The target is an AraC family transcriptional regulator from Nocardia.

Target sequence: MSRAFGSKELPLQLRSDLESEGIVVFGPVGGSVAHRSYRTTLHYASSNWENIAAGTIAMSRRRLIVWGNGTALVDVPLGHPAVTMEHQGPERMLLEADDFAVNRSRTGWTTLMLRTIHAPRIIQVYAEGVGVQP

Starting nanobody, numbered sequentially along the chain: EVQLVESGGGLVKPGGSLRLSCAASGFTFSIGDSFWFRQAPGKEREFVSAILRSNDTVYADSVKGRFTISRDNAKNSLYLQMNSLRAEDTAVYYCVTKFFSPGGPSRYWGQGTLVTVSS

A model of the two together, with the target as the first chain:
């Protein structure tokens, strides 16, 4: 489904929107994604993990997007209470989001295990943003 | 009903040290991300430090090397050790916690404790 040439990359309109918001981080990202229909407390429980193909991680002054597999795997406002991030190593991070709490038209939980050189900067901005959004 | 109560603020001379504490009820610090924020008069709230549930720590550039955040899960308390204090550290310091919950996003702020750095 997400294998068409060029269709896996971040759309130009989305790139343009992020530029107008003020890009803080932008670059390639690797890793894995899992989406669960039911809420669970186990971050590492067995589940259907997919590789992230043609991944881009982008953080603007308003939001963080992880694009991969031809779609926005997450698109979350900075500082949203239902989004957490943490280090898994110098260039590795875990991101978790309650998709319904972030966007009422979605359901479930998204967990991303990400490899990016920008992990320290992203986690810094995450921590700084807790007081920005309600 | 989560409640966060800061303590340990006060008046201190430049170059001095102070240790802030935050006690939680209705919440266990080990399940969430915890933060110190501060607000100086006439300024917006600003990030000071975080300790994530993974135990990773994060610091604002302005406090790196001077401040240390820590958590004591047995006492269910969060701490901020502030050394080499400067006049620009004068602010009300807030304890903040954030955690996932099945019922929705949750973020809580304490009432704040005043730190004044002055001769």

Every structure and every change in binding described here comes from computation, not experiment.

The first variant, Pro102→Gly in the nanobody's CDR3, is predicted to bind about as well as the starting design. Pro102 only grazes the target's Arg39, and glycine makes no lasting contact, so this position seems to contribute little. The starting design remains the running best.

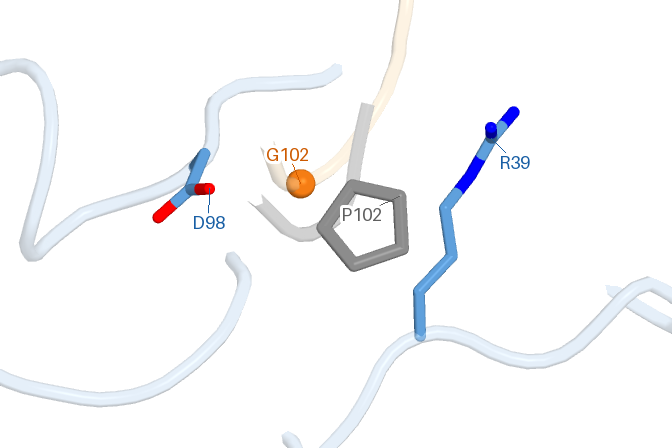
Pro102→Gly near target Arg39 and Asp98, with the old side chain in gray, the new residue in orange and the target's residues in blue. Throughout, dashed lines are the polar contacts of just the one model drawn; the text counts only contacts that most of the models share.

Asp33→Thr, in CDR1, is strongly disfavored by the calculation. Asp33 forms a hydrogen bond with the target's Tyr126, whereas the threonine variant cannot be placed reliably on the target. Threonine is also polar, but it branches close to the backbone, and that shape may fit poorly here.

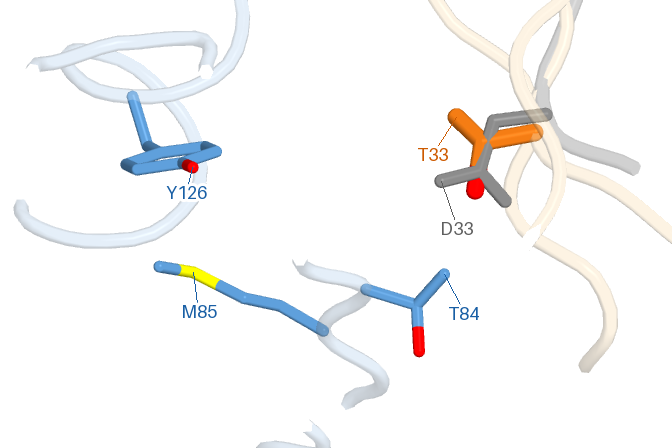
Asp33→Thr beside target Thr84, Met85 and Tyr126.

With Phe35→Lys, also in CDR1, the nanobody is predicted to bind far worse. The phenylalanine ring rests against the target's Ala127 and Val130, a nonpolar patch on a helix. Lysine yields no dependable complex, plausibly because a flexible, charged chain covers that patch poorly.

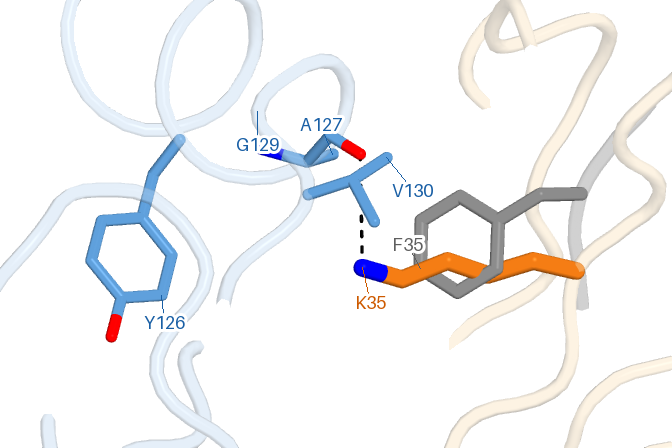
Phe35→Lys facing target Tyr126, Ala127 and Val130.

The calculation strongly disfavors Asp33→Tyr/Phe100→Tyr, which alters CDR1 and CDR3 together. In the running best, Asp33 bonds to target Tyr126, while Phe100 nestles among target residues including Ala82, Val83, Thr84 and Trp109. The variant has no clear binding arrangement. Either the bulk at position 33 or the added hydroxyl at position 100 could be responsible.

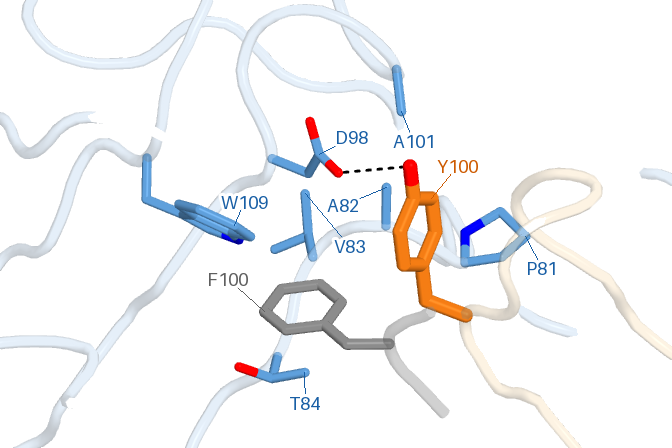
Phe100→Tyr among target Ala82, Val83, Thr84 and Trp109.

Leu52→Arg, in CDR2, is predicted to bind much worse. Leu52 lies against the target's Glu86, so arginine might seem to offer a salt bridge, yet no convincing complex emerges. The nanobody's Arg53 already pairs with that glutamate, and a second long, positive side chain may be hard to accommodate.

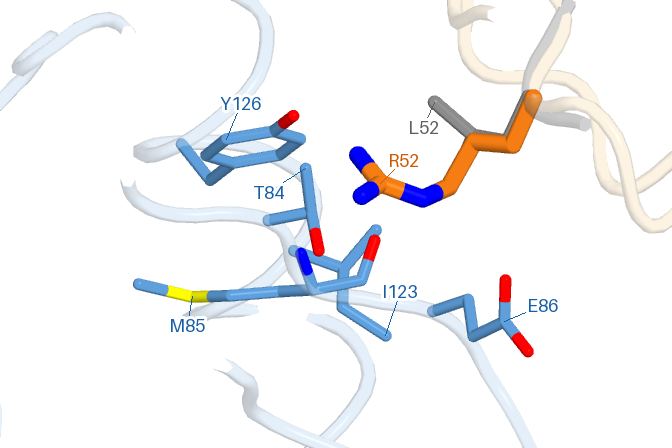
Leu52→Arg overlaid on the earlier design's pose, near target Met85, Glu86 and Ile123.

Lys98→Gln, in CDR3, is favored by the calculation and becomes the running best. Lysine donates hydrogen bonds to the target backbone at His80 and Val83 and touches Pro81; glutamine keeps only the Pro81 contact. Elsewhere, the nanobody's Asp33 loses its bond to target Tyr126, and its Arg53 trades salt bridges with target Glu86 and Glu96 for contact with Thr84. These contacts do not explain the gain, although a neutral amide may cost less to bury than a charge.

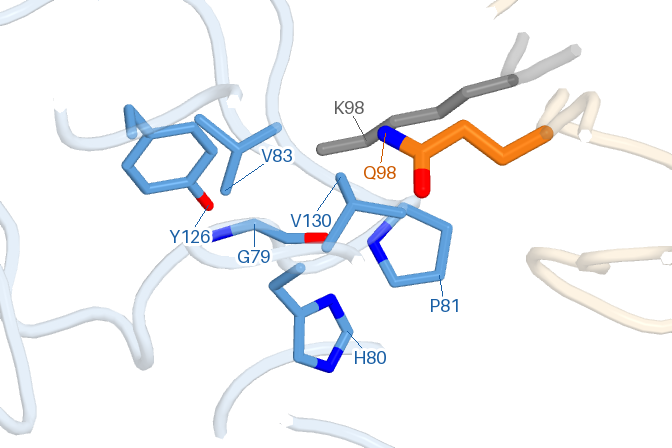
Lys98→Gln with target His80, Pro81, Val83 and Tyr126.

Leu52→Ser/Arg107→Trp, spanning CDR2 and CDR3, is predicted to bind far worse than the running best. At this stage Leu52 only brushes target Met85 and Ile123, while Arg107 bonds to the backbone of target Gly79 and leans on Val130. Shrinking one side chain while making the other a bulky ring leaves no trustworthy complex, and the two effects cannot be separated.

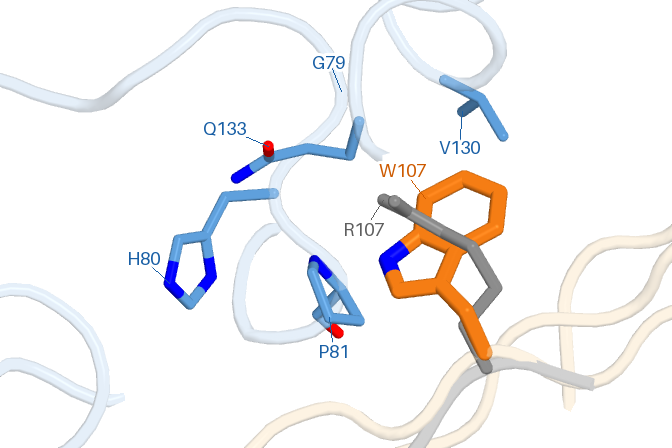
Arg107→Trp superimposed on the earlier design's pose, beside target Gly79, Pro81 and Val130.

Arg107→Tyr on its own is predicted to bind worse and is set aside. Tyrosine keeps the bond to target Gly79 and spreads its ring over Gly79, His80, Pro81 and Val130. The nanobody's Arg53 regains its salt bridges, and its Gln98 exchanges packing for a backbone hydrogen bond at target Pro81, but its Asp56 loses a bond to the backbone of target His87. The contacts give no clear reason for the decline: a fuller-looking interface need not be favored.

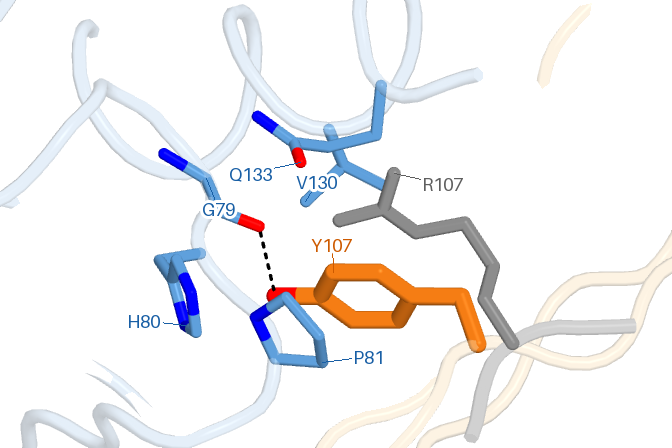
Arg107→Tyr against target Gly79, His80, Pro81 and Val130.

In CDR1, Phe35→Thr is heavily disfavored by the calculation. Without the ring that covers target Ala127 and Val130, the nanobody finds no well-defined position. Since small, neutral threonine fails as lysine does, the likely requirement is a broad hydrophobic surface.

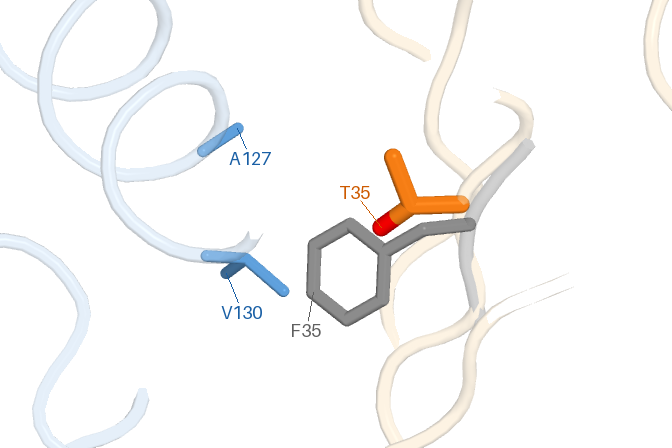
Phe35→Thr opposite target Ala127 and Val130.

The CDR3 variant Gln98→Glu is predicted to bind much worse. Gln98 sits against target Pro81, and glutamate, despite its nearly identical shape, gives no reliable complex. It carries a negative charge and lacks the amide's hydrogen bond donor, which probably suits the target's nearby backbone carbonyls badly.

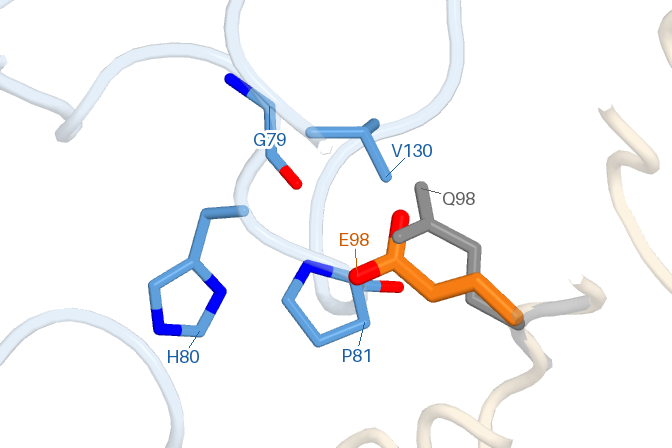
Gln98→Glu laid onto the earlier design's pose, near target Gly79, His80 and Pro81.

Gln98→Leu is also strongly disfavored by the calculation. Leucine could in principle preserve the contact with target Pro81, but the variant's placement is uncertain. Being uncharged is apparently not enough, and this position seems to need a polar tip that can donate hydrogen bonds.

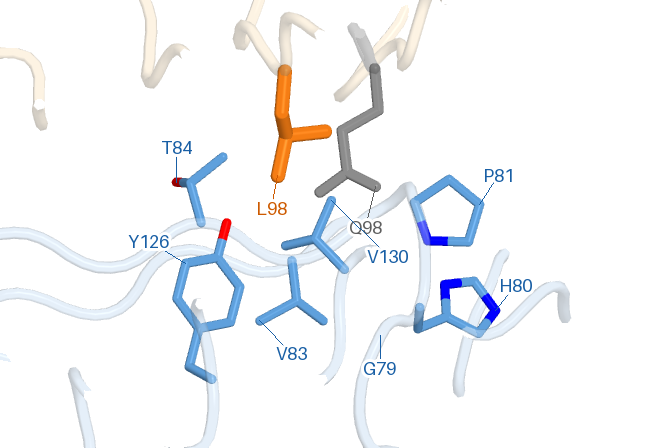
Gln98→Leu amid target His80, Pro81, Val83 and Tyr126.

Asp56→Tyr/Arg107→Tyr, in CDR2 and CDR3, is predicted to bind better, and both replacements join the running best. Tyr56 gives up aspartate's backbone bond to target His87 but lies against both His87 and Ile123. Tyr107 again bonds to target Gly79 and covers the surrounding loop and Val130. The nanobody's Arg53 recovers its salt bridge with target Glu86 as its Ser54 loses touch with that residue, and its Gln98 bonds to the backbone of target Pro81.

Because Arg107→Tyr alone is disfavored on the same background, Tyr56 appears to make the difference, perhaps by covering hydrophobic Ile123. Whether it would help without Tyr107 is untested.

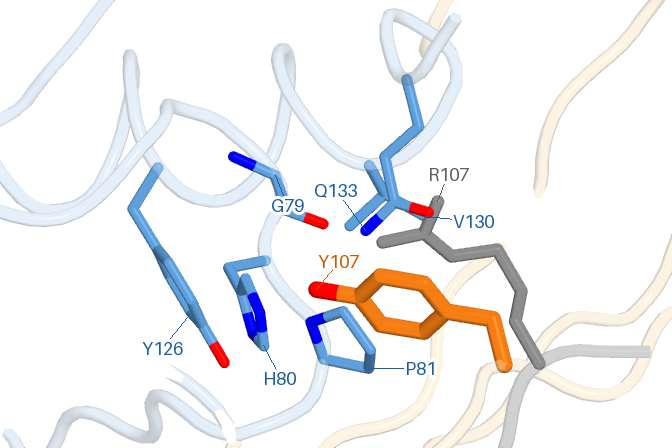
Arg107→Tyr alongside target Gly79, His80, Pro81, Val130 and Gln133.

With Gln98→Tyr in CDR3, predicted binding is far worse. Gln98 now forms hydrogen bonds with the target backbone at Pro81 and Val83, while the tyrosine variant has no credible bound structure. Tyrosine can donate a hydrogen bond too, but its rigid ring is probably too large for the space.

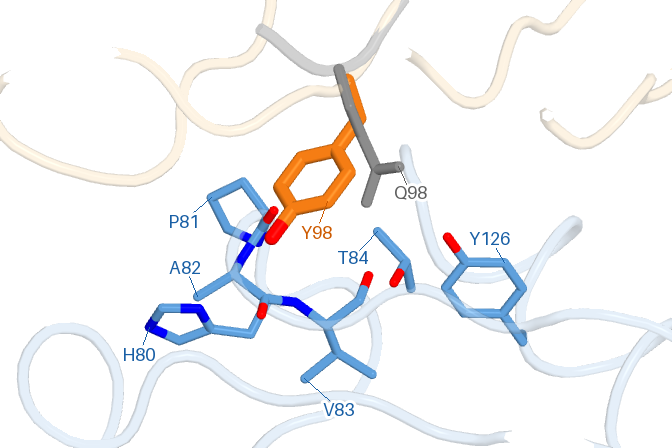
Gln98→Tyr overlaid on the earlier design's pose, among target Pro81, Val83, Thr84 and Tyr126.

Asp33→Ser/Leu52→Lys, in CDR1 and CDR2, is sharply disfavored by the calculation. Both original residues make only glancing contact, Asp33 with target Thr84 and Met85, and Leu52 with target Met85 through His87 and Ile123. Even so, the variant cannot be positioned with confidence. The result echoes that of arginine at position 52, though serine may share the blame.

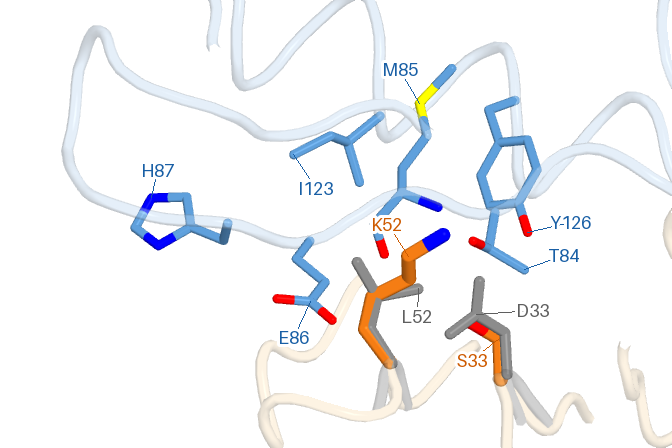
Asp33→Ser/Leu52→Lys superimposed on the earlier design's pose, near target Thr84, Met85, Glu86 and Ile123.

Val58→Asn/Tyr107→Trp, in CDR2 and CDR3, is predicted to bind much worse. Val58 rests on target Gln124, and Tyr107 both covers the target's Gly79 to Pro81 loop and bonds to its backbone. No dependable complex survives the change. Both variants carrying Trp107 fare badly, which casts suspicion on the larger ring, but neither isolates it.

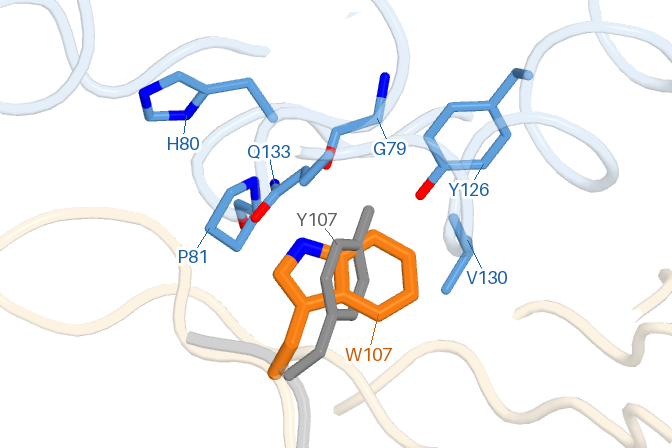
Tyr107→Trp laid onto the earlier design's pose, beside target Gly79, His80, Pro81 and Val130.

Asp33→Asn, in CDR1, is favored by the calculation and is carried forward in the running best. Where aspartate only skims the surface, asparagine forms hydrogen bonds with the target's Met85 backbone and Tyr126. Its amide can both donate and accept while keeping aspartate's shape, which probably explains the gain. Nearby, the nanobody's Leu52 settles against target Glu86 and its Ser54 gains hydrogen bonds to that residue, although its framework Trp109 loses contact with target Gly131.

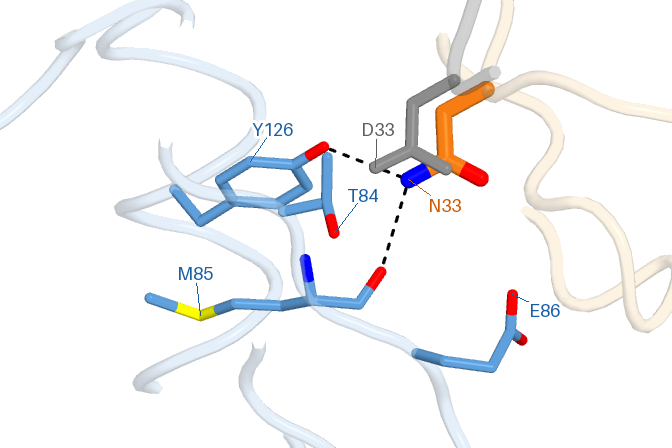
Asp33→Asn with target Thr84, Met85, Glu86 and Tyr126.

The CDR2 replacement Leu52→Ile is predicted to bind worse. Leucine presses against target Glu86, whereas isoleucine only grazes Met85, Glu86 and Ile123, and the backbone of the nanobody's Ser54 loses its bond to Glu86. Moving the branch closer to the main chain may nudge the loop out of position.

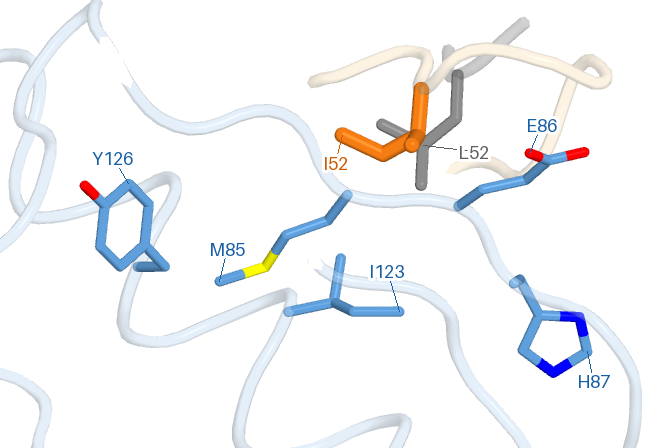
Leu52→Ile near target Met85, Glu86 and Ile123.

Leu52→Phe/Ser106→Gly, in CDR2 and CDR3, leaves predicted binding essentially unchanged, so the running best stands. Phenylalanine reaches beyond target Glu86 to Met85, Ile123 and Tyr126, while position 106 only brushes target Pro81 with either residue. There seems to be room for a ring at position 52, but its wider contact brings no net benefit in this pairing.

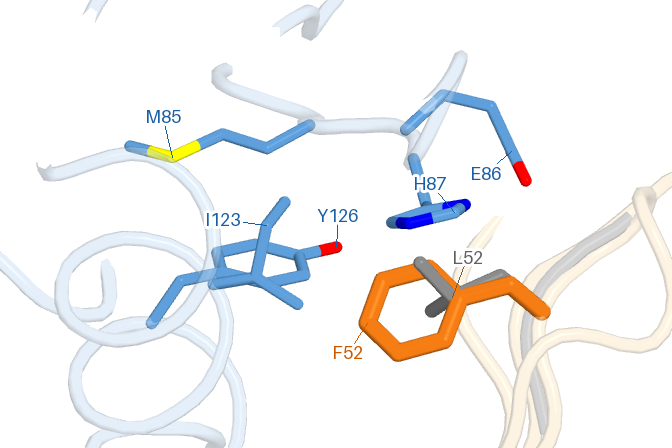
Leu52→Phe among target Met85, Glu86, Ile123 and Tyr126.

The best design overall carries Asp33→Asn/Asp56→Tyr/Lys98→Gln/Arg107→Tyr. It is predicted to bind far better than the starting nanobody, and its interface is modelled with confidence.

Final sequence: EVQLVESGGGLVKPGGSLRLSCAASGFTFSIGNSFWFRQAPGKEREFVSAILRSNYTVYADSVKGRFTISRDNAKNSLYLQMNSLRAEDTAVYYCVTQFFSPGGPSYYWGQGTLVTVSS

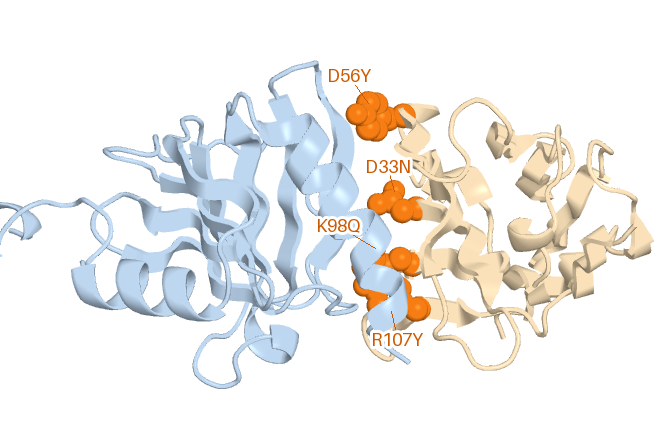
The whole final complex, with the target in pale blue, the nanobody in pale orange and the side chains that differ from the start as orange spheres.

Against this target, the predictions favor a binder that combines hydrophobic cover of the helix from Ile123 to Gly131 with hydrogen bonds to the loop and strand from Gly79 to His87. The nanobody's Phe35, Val58 and framework Phe37 and Phe47 provide the cover. Along the loop and strand, its Phe100 and Pro105 add packing around target Ala82, while its Arg53 and Ser54 bond to target Glu86. Of these residues, only Phe35 is tested alone, and it appears to need a large nonpolar side chain.

Neutral amides are favored at binder positions 33 and 98, where asparagine and glutamine each reach both the target's backbone and its Tyr126. Tyrosines at binder positions 56 and 107 are favored as a pair, the first over target His87 and Ile123, the second over the target's Gly79 loop and Val130. Binder position 52 is well served by leucine, with phenylalanine apparently tolerated.

The predictions argue against lysine or threonine at binder position 35, threonine at 33, arginine or isoleucine at 52, and an acidic, purely hydrophobic or bulky aromatic side chain at 98. Tryptophan at 107 is suspect, though it is seen only alongside other replacements.